# Side-chain changes in a minibinder against a Rho termination factor N-terminal domain-containing protein

The surface covered by the binder combined a helical patch of aliphatic and aromatic side chains with polar loops and helices rich in lysine and arginine. It belonged to a Rho termination factor N-terminal domain-containing protein from Pseudomonadota.

Target sequence: MSVEEFEKGYFYATELKAFAKELGIDVGTLRKNEVEDHIKARLSGSKDTPLPKSVSNRKTGGSRDRLLPDSYVVNYVSDKATKAFLKEEISKRDPDLKDKSGQWYWLNDWRKEQIRNNRKITYRELIDRLYELMTTKGRLPRIPSTRFNNFITDFLADPENEGATRQEAMDEWERLKKMPVQKNYQEYKKFRNETA

Starting binder, with 83 residues and three helices: SNEDQEMLEALILQLLEAIEGAKSHESLLQELKAVESGVEGEIEATKDQGDEEYQRKMTMLLEFTRKLMRQARARIAEEKAAQ

Computed backbone of the complex, before any changes:
Amino acid sequence: MSVEEFEKGYFYATELKAFAKELGIDVGTLRKNEVEDHIKARLSGSKDTPLPKSVSNRKTGGSRDRLLPDSYVVNYVSDKATKAFLKEEISKRDPDLKDKSGQWYWLNDWRKEQIRNNRKITYRELIDRLYELMTTKGRLPRIPSTRFNNFITDFLADPENEGATRQEAMDEWERLKKMPVQKNYQEYKKFRNETA
Amino acid sequence: SNEDQEMLEALILQLLEAIEGAKSHESLLQELKAVESGVEGEIEATKDQGDEEYQRKMTMLLEFTRKLMRQARARIAEEKAAQ
Repeated sequence: MSVEEFEKGYFYATELKAFAKELGIDVGTLRKNEVEDHIKARLSGSKDTPLPKSVSNRKTGGSRDRLLPDSYVVNYVSDKATKAFLKEEISKRDPDLKDKSGQWYWLNDWRKEQIRNNRKITYRELIDRLYELMTTKGRLPRIPSTRFNNFITDFLADPENEGATRQEAMDEWERLKKMPVQKNYQEYKKFRNETA
Repeated sequence: SNEDQEMLEALILQLLEAIEGAKSHESLLQELKAVESGVEGEIEATKDQGDEEYQRKMTMLLEFTRKLMRQARARIAEEKAAQ
């Protein structure tokens, strides 16, 4: 990171920290949780070259993707036209399906994960994922907290859950949130074994 | 609610990541547009649930995101004028 790049980020970050404080949010705490999650991912990750973050978000100065299911997601822009296209495709499958809190956040999070994993996706895959999010039972996770991320990591790493998917781990997190225990995998495991 | 607070925190973290990961004001603007759209989606998805405090906070976040977008656009214009 150049000195010039650091100084640009410092200005905007200072503004954000002040705004968050007005809402009662300590950005330092959020940042600590994110750093811990990043370290865990690195310790378990592949040695493959990091993917260019440039694949998905912008890049070549605003050339728009064609909004067709078979089009590759190259210059994704989360604007009204893109969201309308995705929702129209969802409506073809289930015209009564309602928007769900967090659906756009988790769709974008999933899209970025595909880029990090060197996976080229189509808009059909975005549509499929959005449909999954909108049809998930219950409310979607609100925040990728340290407790949430640690639970997912621990769940998937446990040999007893061999073959489990990330979605299955997320479903079990939703169950844990309703249990009368501390919200971590060790307590989930104790409670599950006790009631199994 | 705790769940509403968690979504607000996730969106603020998304903004922070956008700010820190940006290589240019142009790339920052694109990331800010994504956050803007996400916040707009939250407002729309939850407007019928009667949580006026959540709606207010999301509206404040939307306005703040748009403020950053205007600042980024101004910086882009300054850079072009200096060429």

All structures and binding outcomes here were computed from predicted interfaces, not measured. Each candidate was made from the best binder so far, called the reference, and compared with it.

## Glycine 38 to asparagine

The binder's Gly38, in helix 2, only grazed target Trp104. Changing it to asparagine was predicted to be harmless but no improvement, so the reference stayed. Asn38 brushed target Tyr105, apparently too lightly to matter. Elsewhere, binder Glu6 gained a salt bridge to target Arg142, while binder Glu31 lost one to target Lys112.

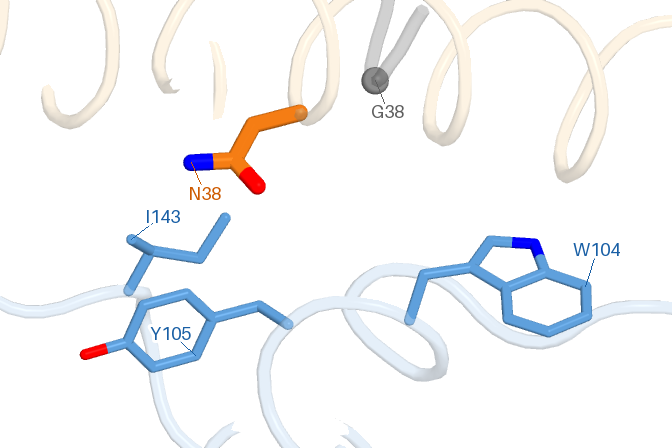
Glycine 38 to asparagine near target Trp104, Tyr105 and Ile143, with the old residue gray, the new orange and the target blue. The close-ups each come from a single predicted structure, whose polar contacts are dashed; the text goes by what most predictions agree on, which may be fewer bonds.

## Histidine 25 to tyrosine

In helix 2, the binder's His25 rested against target Lys8 and Tyr12 and hydrogen-bonded to the latter. With tyrosine there, the candidate was predicted to bind more weakly. No reliable pose emerged, but the larger ring may have been unable to reproduce histidine's hydrogen-bond geometry.

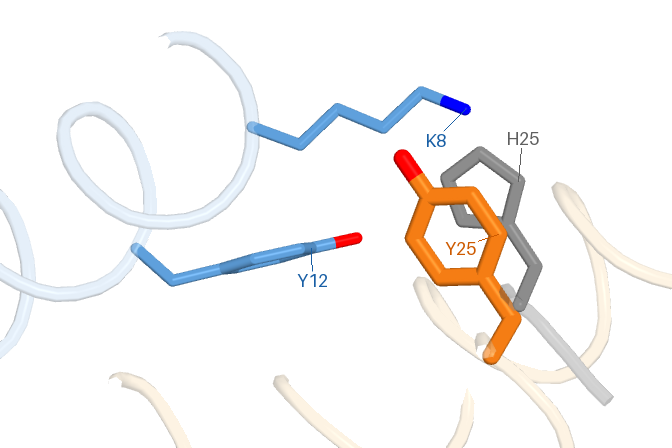
Histidine 25 to tyrosine beside target Lys8 and Tyr12.

## Leucine 15 to tryptophan and histidine 25 to aspartate

Binder Leu15, in helix 1, touched target Leu16, while binder His25 met target Lys8 and Tyr12. Substituting tryptophan and aspartate was predicted to be very harmful, and the binder could not be placed confidently. Crowding at position 15 or lost ring packing at 25 could have been responsible.

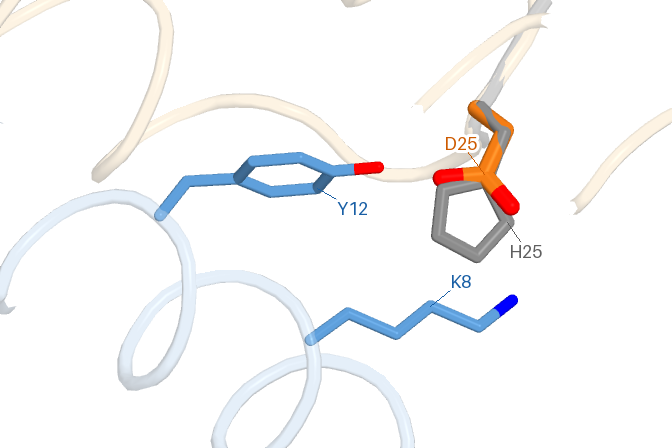
Histidine 25 to aspartate, overlaid on the reference pose near target Lys8 and Tyr12.

## Glutamate 42 to serine

From helix 2, binder Glu42 hydrogen-bonded to target Ser101 and the backbone of target Gly102. Serine was predicted to be harmful here. The pose was uncertain, though serine was plausibly too short to reach that loop.

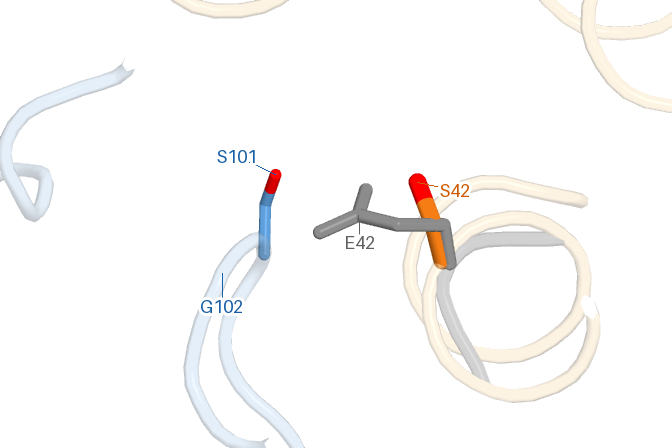
Glutamate 42 to serine, overlaid on the reference pose beside target Ser101 and Gly102.

## Leucine 8 to lysine and leucine 15 to phenylalanine

Both changes fell in helix 1, where binder Leu8 lay against target Leu23 and Ile25, and binder Leu15 against target Leu16. This candidate was predicted to bind far more weakly and had no dependable pose. Burying lysine's charge is costly, and phenylalanine may have been too bulky, but their effects were not separated.

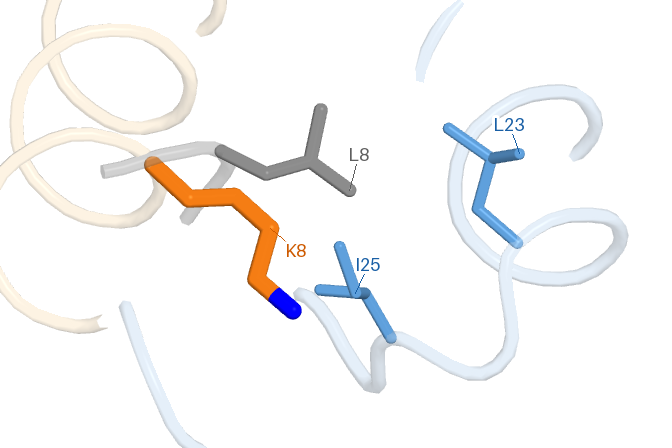
Leucine 8 to lysine, overlaid on the reference pose near target Leu23 and Ile25.

## Leucine 16 to phenylalanine

The binder's own Leu16, in helix 1, nestled against the target's Leu16 and Val27. The prediction for phenylalanine was weaker binding, with the placement unresolved. Since both residues are hydrophobic, shape was the likelier problem: a rigid ring may not fit where a branched chain does.

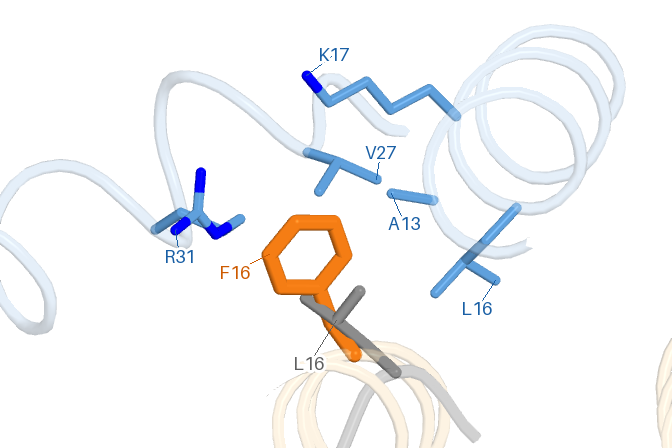
Leucine 16 to phenylalanine among target Ala13, Leu16, Lys17, Val27 and Arg31.

## Methionine 7 to aspartate and lysine 33 to glutamine

Binder Met7, in helix 1, leaned on target Arg142, and binder Lys33, in helix 2, skimmed target Ser78. Together, aspartate and glutamine were predicted to be harmful. No trustworthy pose showed why, though losing methionine's long nonpolar surface might have outweighed any attraction between aspartate and arginine.

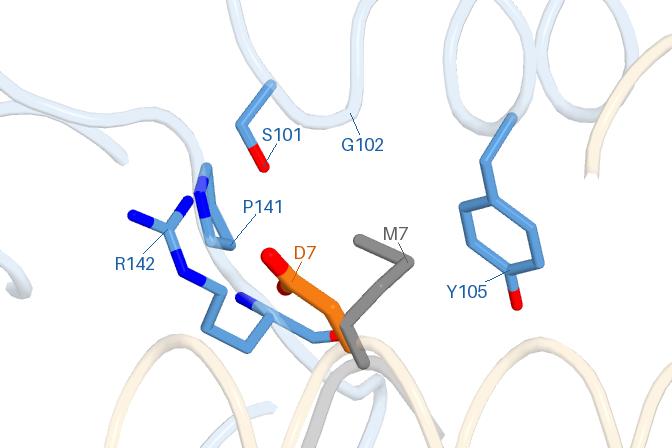
Methionine 7 to aspartate, overlaid on the reference pose near target Tyr105, Pro141 and Arg142.

## Glutamate 20 to glutamine and glutamine 71 to lysine

Binder Glu20, in helix 1, formed a salt bridge with target Arg31, while binder Gln71, in helix 3, touched target Phe11. With both changed, the candidate was predicted to bind more weakly. Its contacts were uncertain, but neutral glutamine cannot form a salt bridge, and lysine may have suited the aromatic neighbor less well.

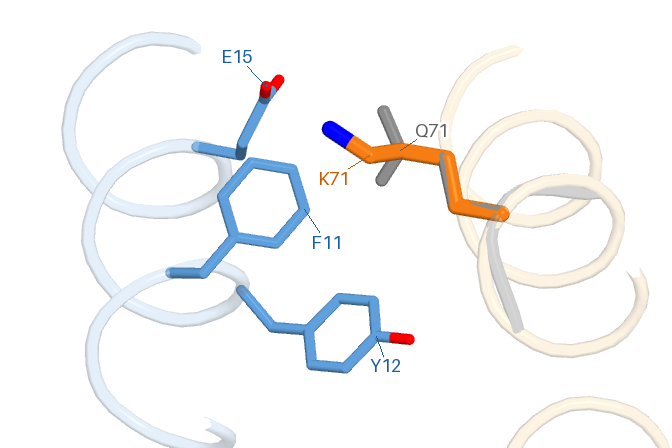
Glutamine 71 to lysine, overlaid on the reference pose near target Phe11, Tyr12 and Glu15.

## Glutamate 6 to alanine and alanine 34 to glutamate

In helix 1, binder Glu6 lay against target Arg142 and Ile143; in helix 2, binder Ala34 scarcely reached target Ser78. The exchange was predicted to be helpful, and this candidate replaced the start as the reference. Neither new residue held a consistent contact, and the binder lost its Gln14 contact with target Tyr105 and its Glu31 bridge to target Lys112. The contacts did not explain the gain.

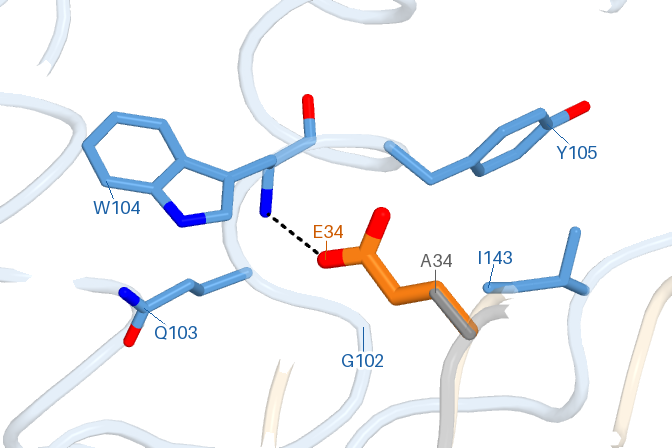
Alanine 34 to glutamate near target Gln103, Trp104 and Tyr105, with the old binder overlaid on the new pose.

## Leucine 8 to tryptophan and isoleucine 19 to tryptophan

Along helix 1, binder Leu8 met target Leu23 and Ile25, and binder Ile19 met target Tyr12, Ala13 and Leu16. The tryptophans were predicted to be harmful and were not kept. Trp8 retained leucine's partners, but the pose moved and Trp19 instead lay against target Arg42, with a backbone hydrogen bond. Its ring was perhaps too large for the original site.

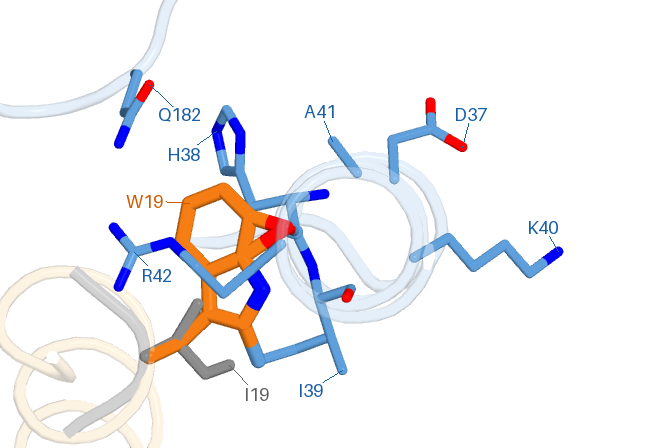
Isoleucine 19 to tryptophan near target His38, Ala41 and Arg42, with the old binder overlaid on the new pose.

## Alanine 6 to isoleucine and glutamate 42 to valine

In this reference's model, neither binder Ala6 nor Glu42 touched the target consistently. Introducing isoleucine and valine was predicted to be very harmful, leaving no credible pose. The contacts offered no explanation, although both side chains branch at the beta carbon, which can destabilize helices.

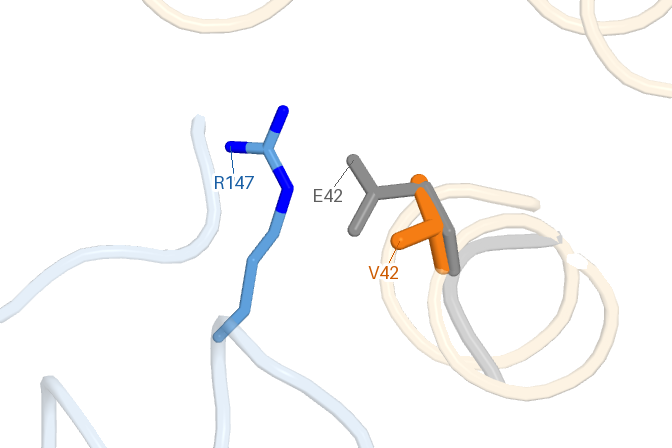
Glutamate 42 to valine, overlaid on the reference pose near target Arg147.

## Histidine 25 to proline and glutamine 49 to aspartate

Binder His25 still engaged target Lys8 and Tyr12, whereas binder Gln49, in a loop, had no regular partner. Much weaker binding was predicted for this pair of changes, without a settled pose. Proline probably disturbed helix 2 besides removing histidine's contacts, though aspartate may have contributed.

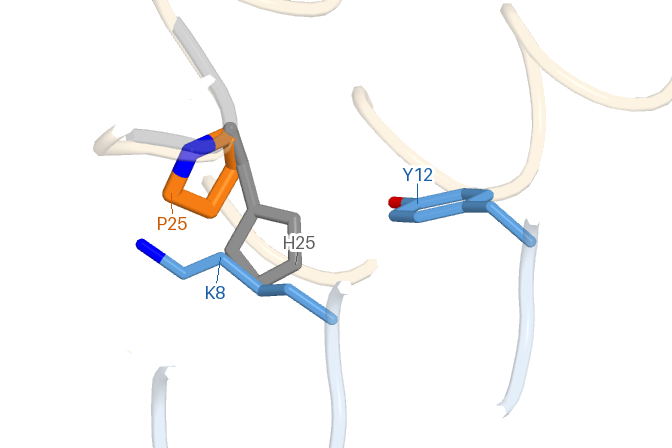
Histidine 25 to proline, overlaid on the reference pose beside target Lys8 and Tyr12.

## Glutamine 30 to glycine

The binder's Gln30, in helix 2, made no lasting target contact. The glycine candidate was predicted to bind more tightly and became the reference. The pose shifted, Gly30 made a backbone hydrogen bond to target Arg58, and binder Glu31 regained its bridge to target Lys112. Glycine usually costs helix stability, but removing the side chain may have allowed a closer approach.

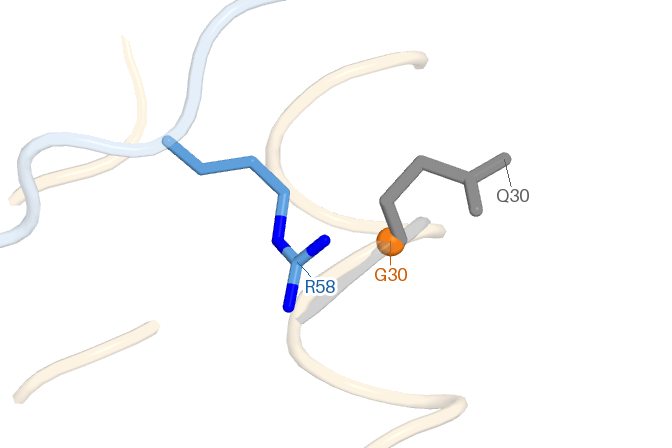
Glutamine 30 to glycine beside target Arg58, with the old binder overlaid on the new pose.

## Glutamate 17 to aspartate and glutamate 34 to aspartate

Binder Glu17, in helix 1, touched target Ser54. Binder Glu34 by now formed salt bridges with target Arg58, Arg111 and Lys112 and a hydrogen bond with target Asn108. Shortening both glutamates was predicted to be harmful, so the reference stood. Asp17 gained a bridge to target Arg31, but Asp34 only grazed target Asn108 and Lys112. With charge unchanged, lost reach was the likely cause.

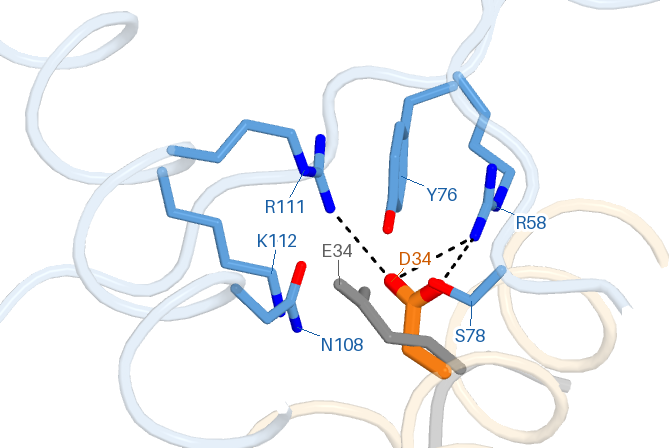
Glutamate 34 to aspartate among target Arg58, Asn108, Arg111 and Lys112.

## Aspartate 4 to asparagine and glycine 38 to asparagine

Binder Asp4, in helix 1, formed a salt bridge with target Arg139, and binder Gly38 brushed target Trp104. The asparagines were predicted to be helpful, and both were carried forward. Asn4 had no stable partner, but binder Glu3 took over the bridge. Asn38 lay against target Tyr105 and hydrogen-bonded to its backbone and to target Asn108. Because Asn38 alone had made little difference earlier, the gain may have depended on the intervening changes or on Asn4.

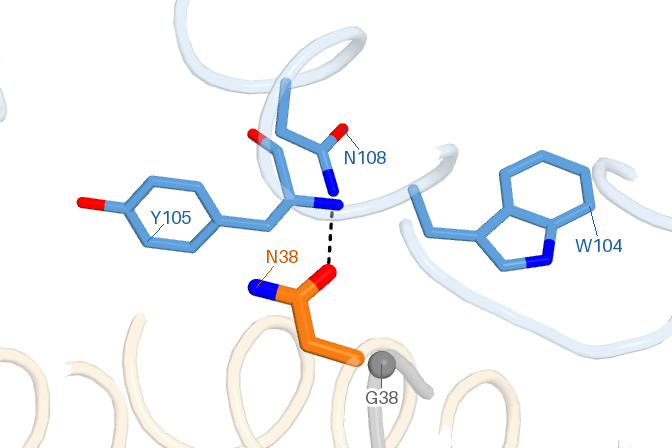
Glycine 38 to asparagine beside target Trp104, Tyr105 and Asn108.

## Lysine 23 to glutamate and asparagine 38 to isoleucine

Binder Lys23, in a loop, lightly touched target Glu5, while binder Asn38 hydrogen-bonded to target Tyr105 and Asn108. Predicted to bind more tightly, this candidate became the reference. Glu23 just reached target Lys8, and Ile38 rested on target Tyr105 without the hydrogen bonds. Binder Leu8 and Ile12 recovered contacts with target Leu23 and Ala20, respectively. Better nonpolar packing, the charge reversal or both could have helped.

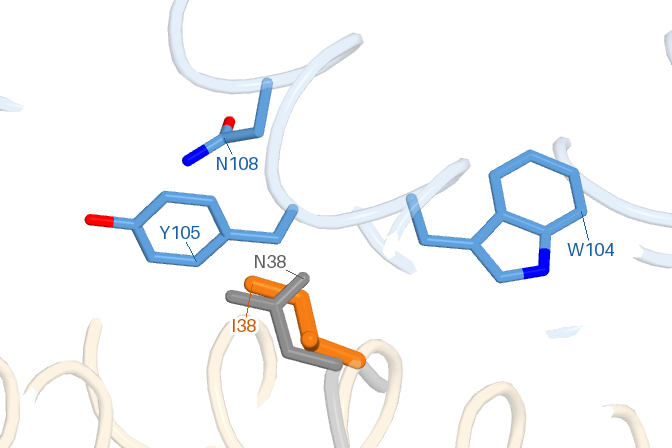
Asparagine 38 to isoleucine beside target Trp104, Tyr105 and Asn108.

## What the predictions favored

That last candidate was the best overall, predicted to bind far more tightly than the start. It carried Asn4, Ala6, Glu23, Gly30, Glu34 and Ile38.

Its sequence: SNENQAMLEALILQLLEAIEGAESHESLLGELKEVESIVEGEIEATKDQGDEEYQRKMTMLLEFTRKLMRQARARIAEEKAAQ

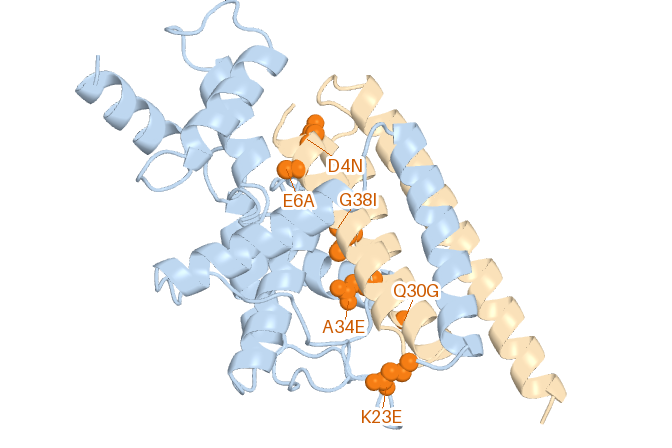
The whole final complex, with the target pale blue, the binder pale orange and side chains that differ from the start as orange spheres.

On the target's hydrophobic patch, the predictions favored medium-sized aliphatic side chains: binder Leu8, Leu15, Leu16 and Ile19. Binder Ile12, Met60, Leu61 and Phe64 also covered this patch but were never varied. Nearby, the favored designs kept binder His25 against target Tyr12 and binder Glu20 paired with target Arg31.

Along the binder's helix 2, the predictions favored glycine at 30, glutamate at 34 to reach target Arg111 and Lys112, isoleucine at 38 against target Tyr105, and glutamate at 42 for target Ser101 and Gly102. They disfavored bulky aromatics or buried charge on helix 1's hydrophobic face, shorter side chains at 34 and 42, and every tested replacement of binder His25. Many of these preferences came from paired changes; the clearest single-change evidence supported binder Leu16, His25, Gly30 and Glu42.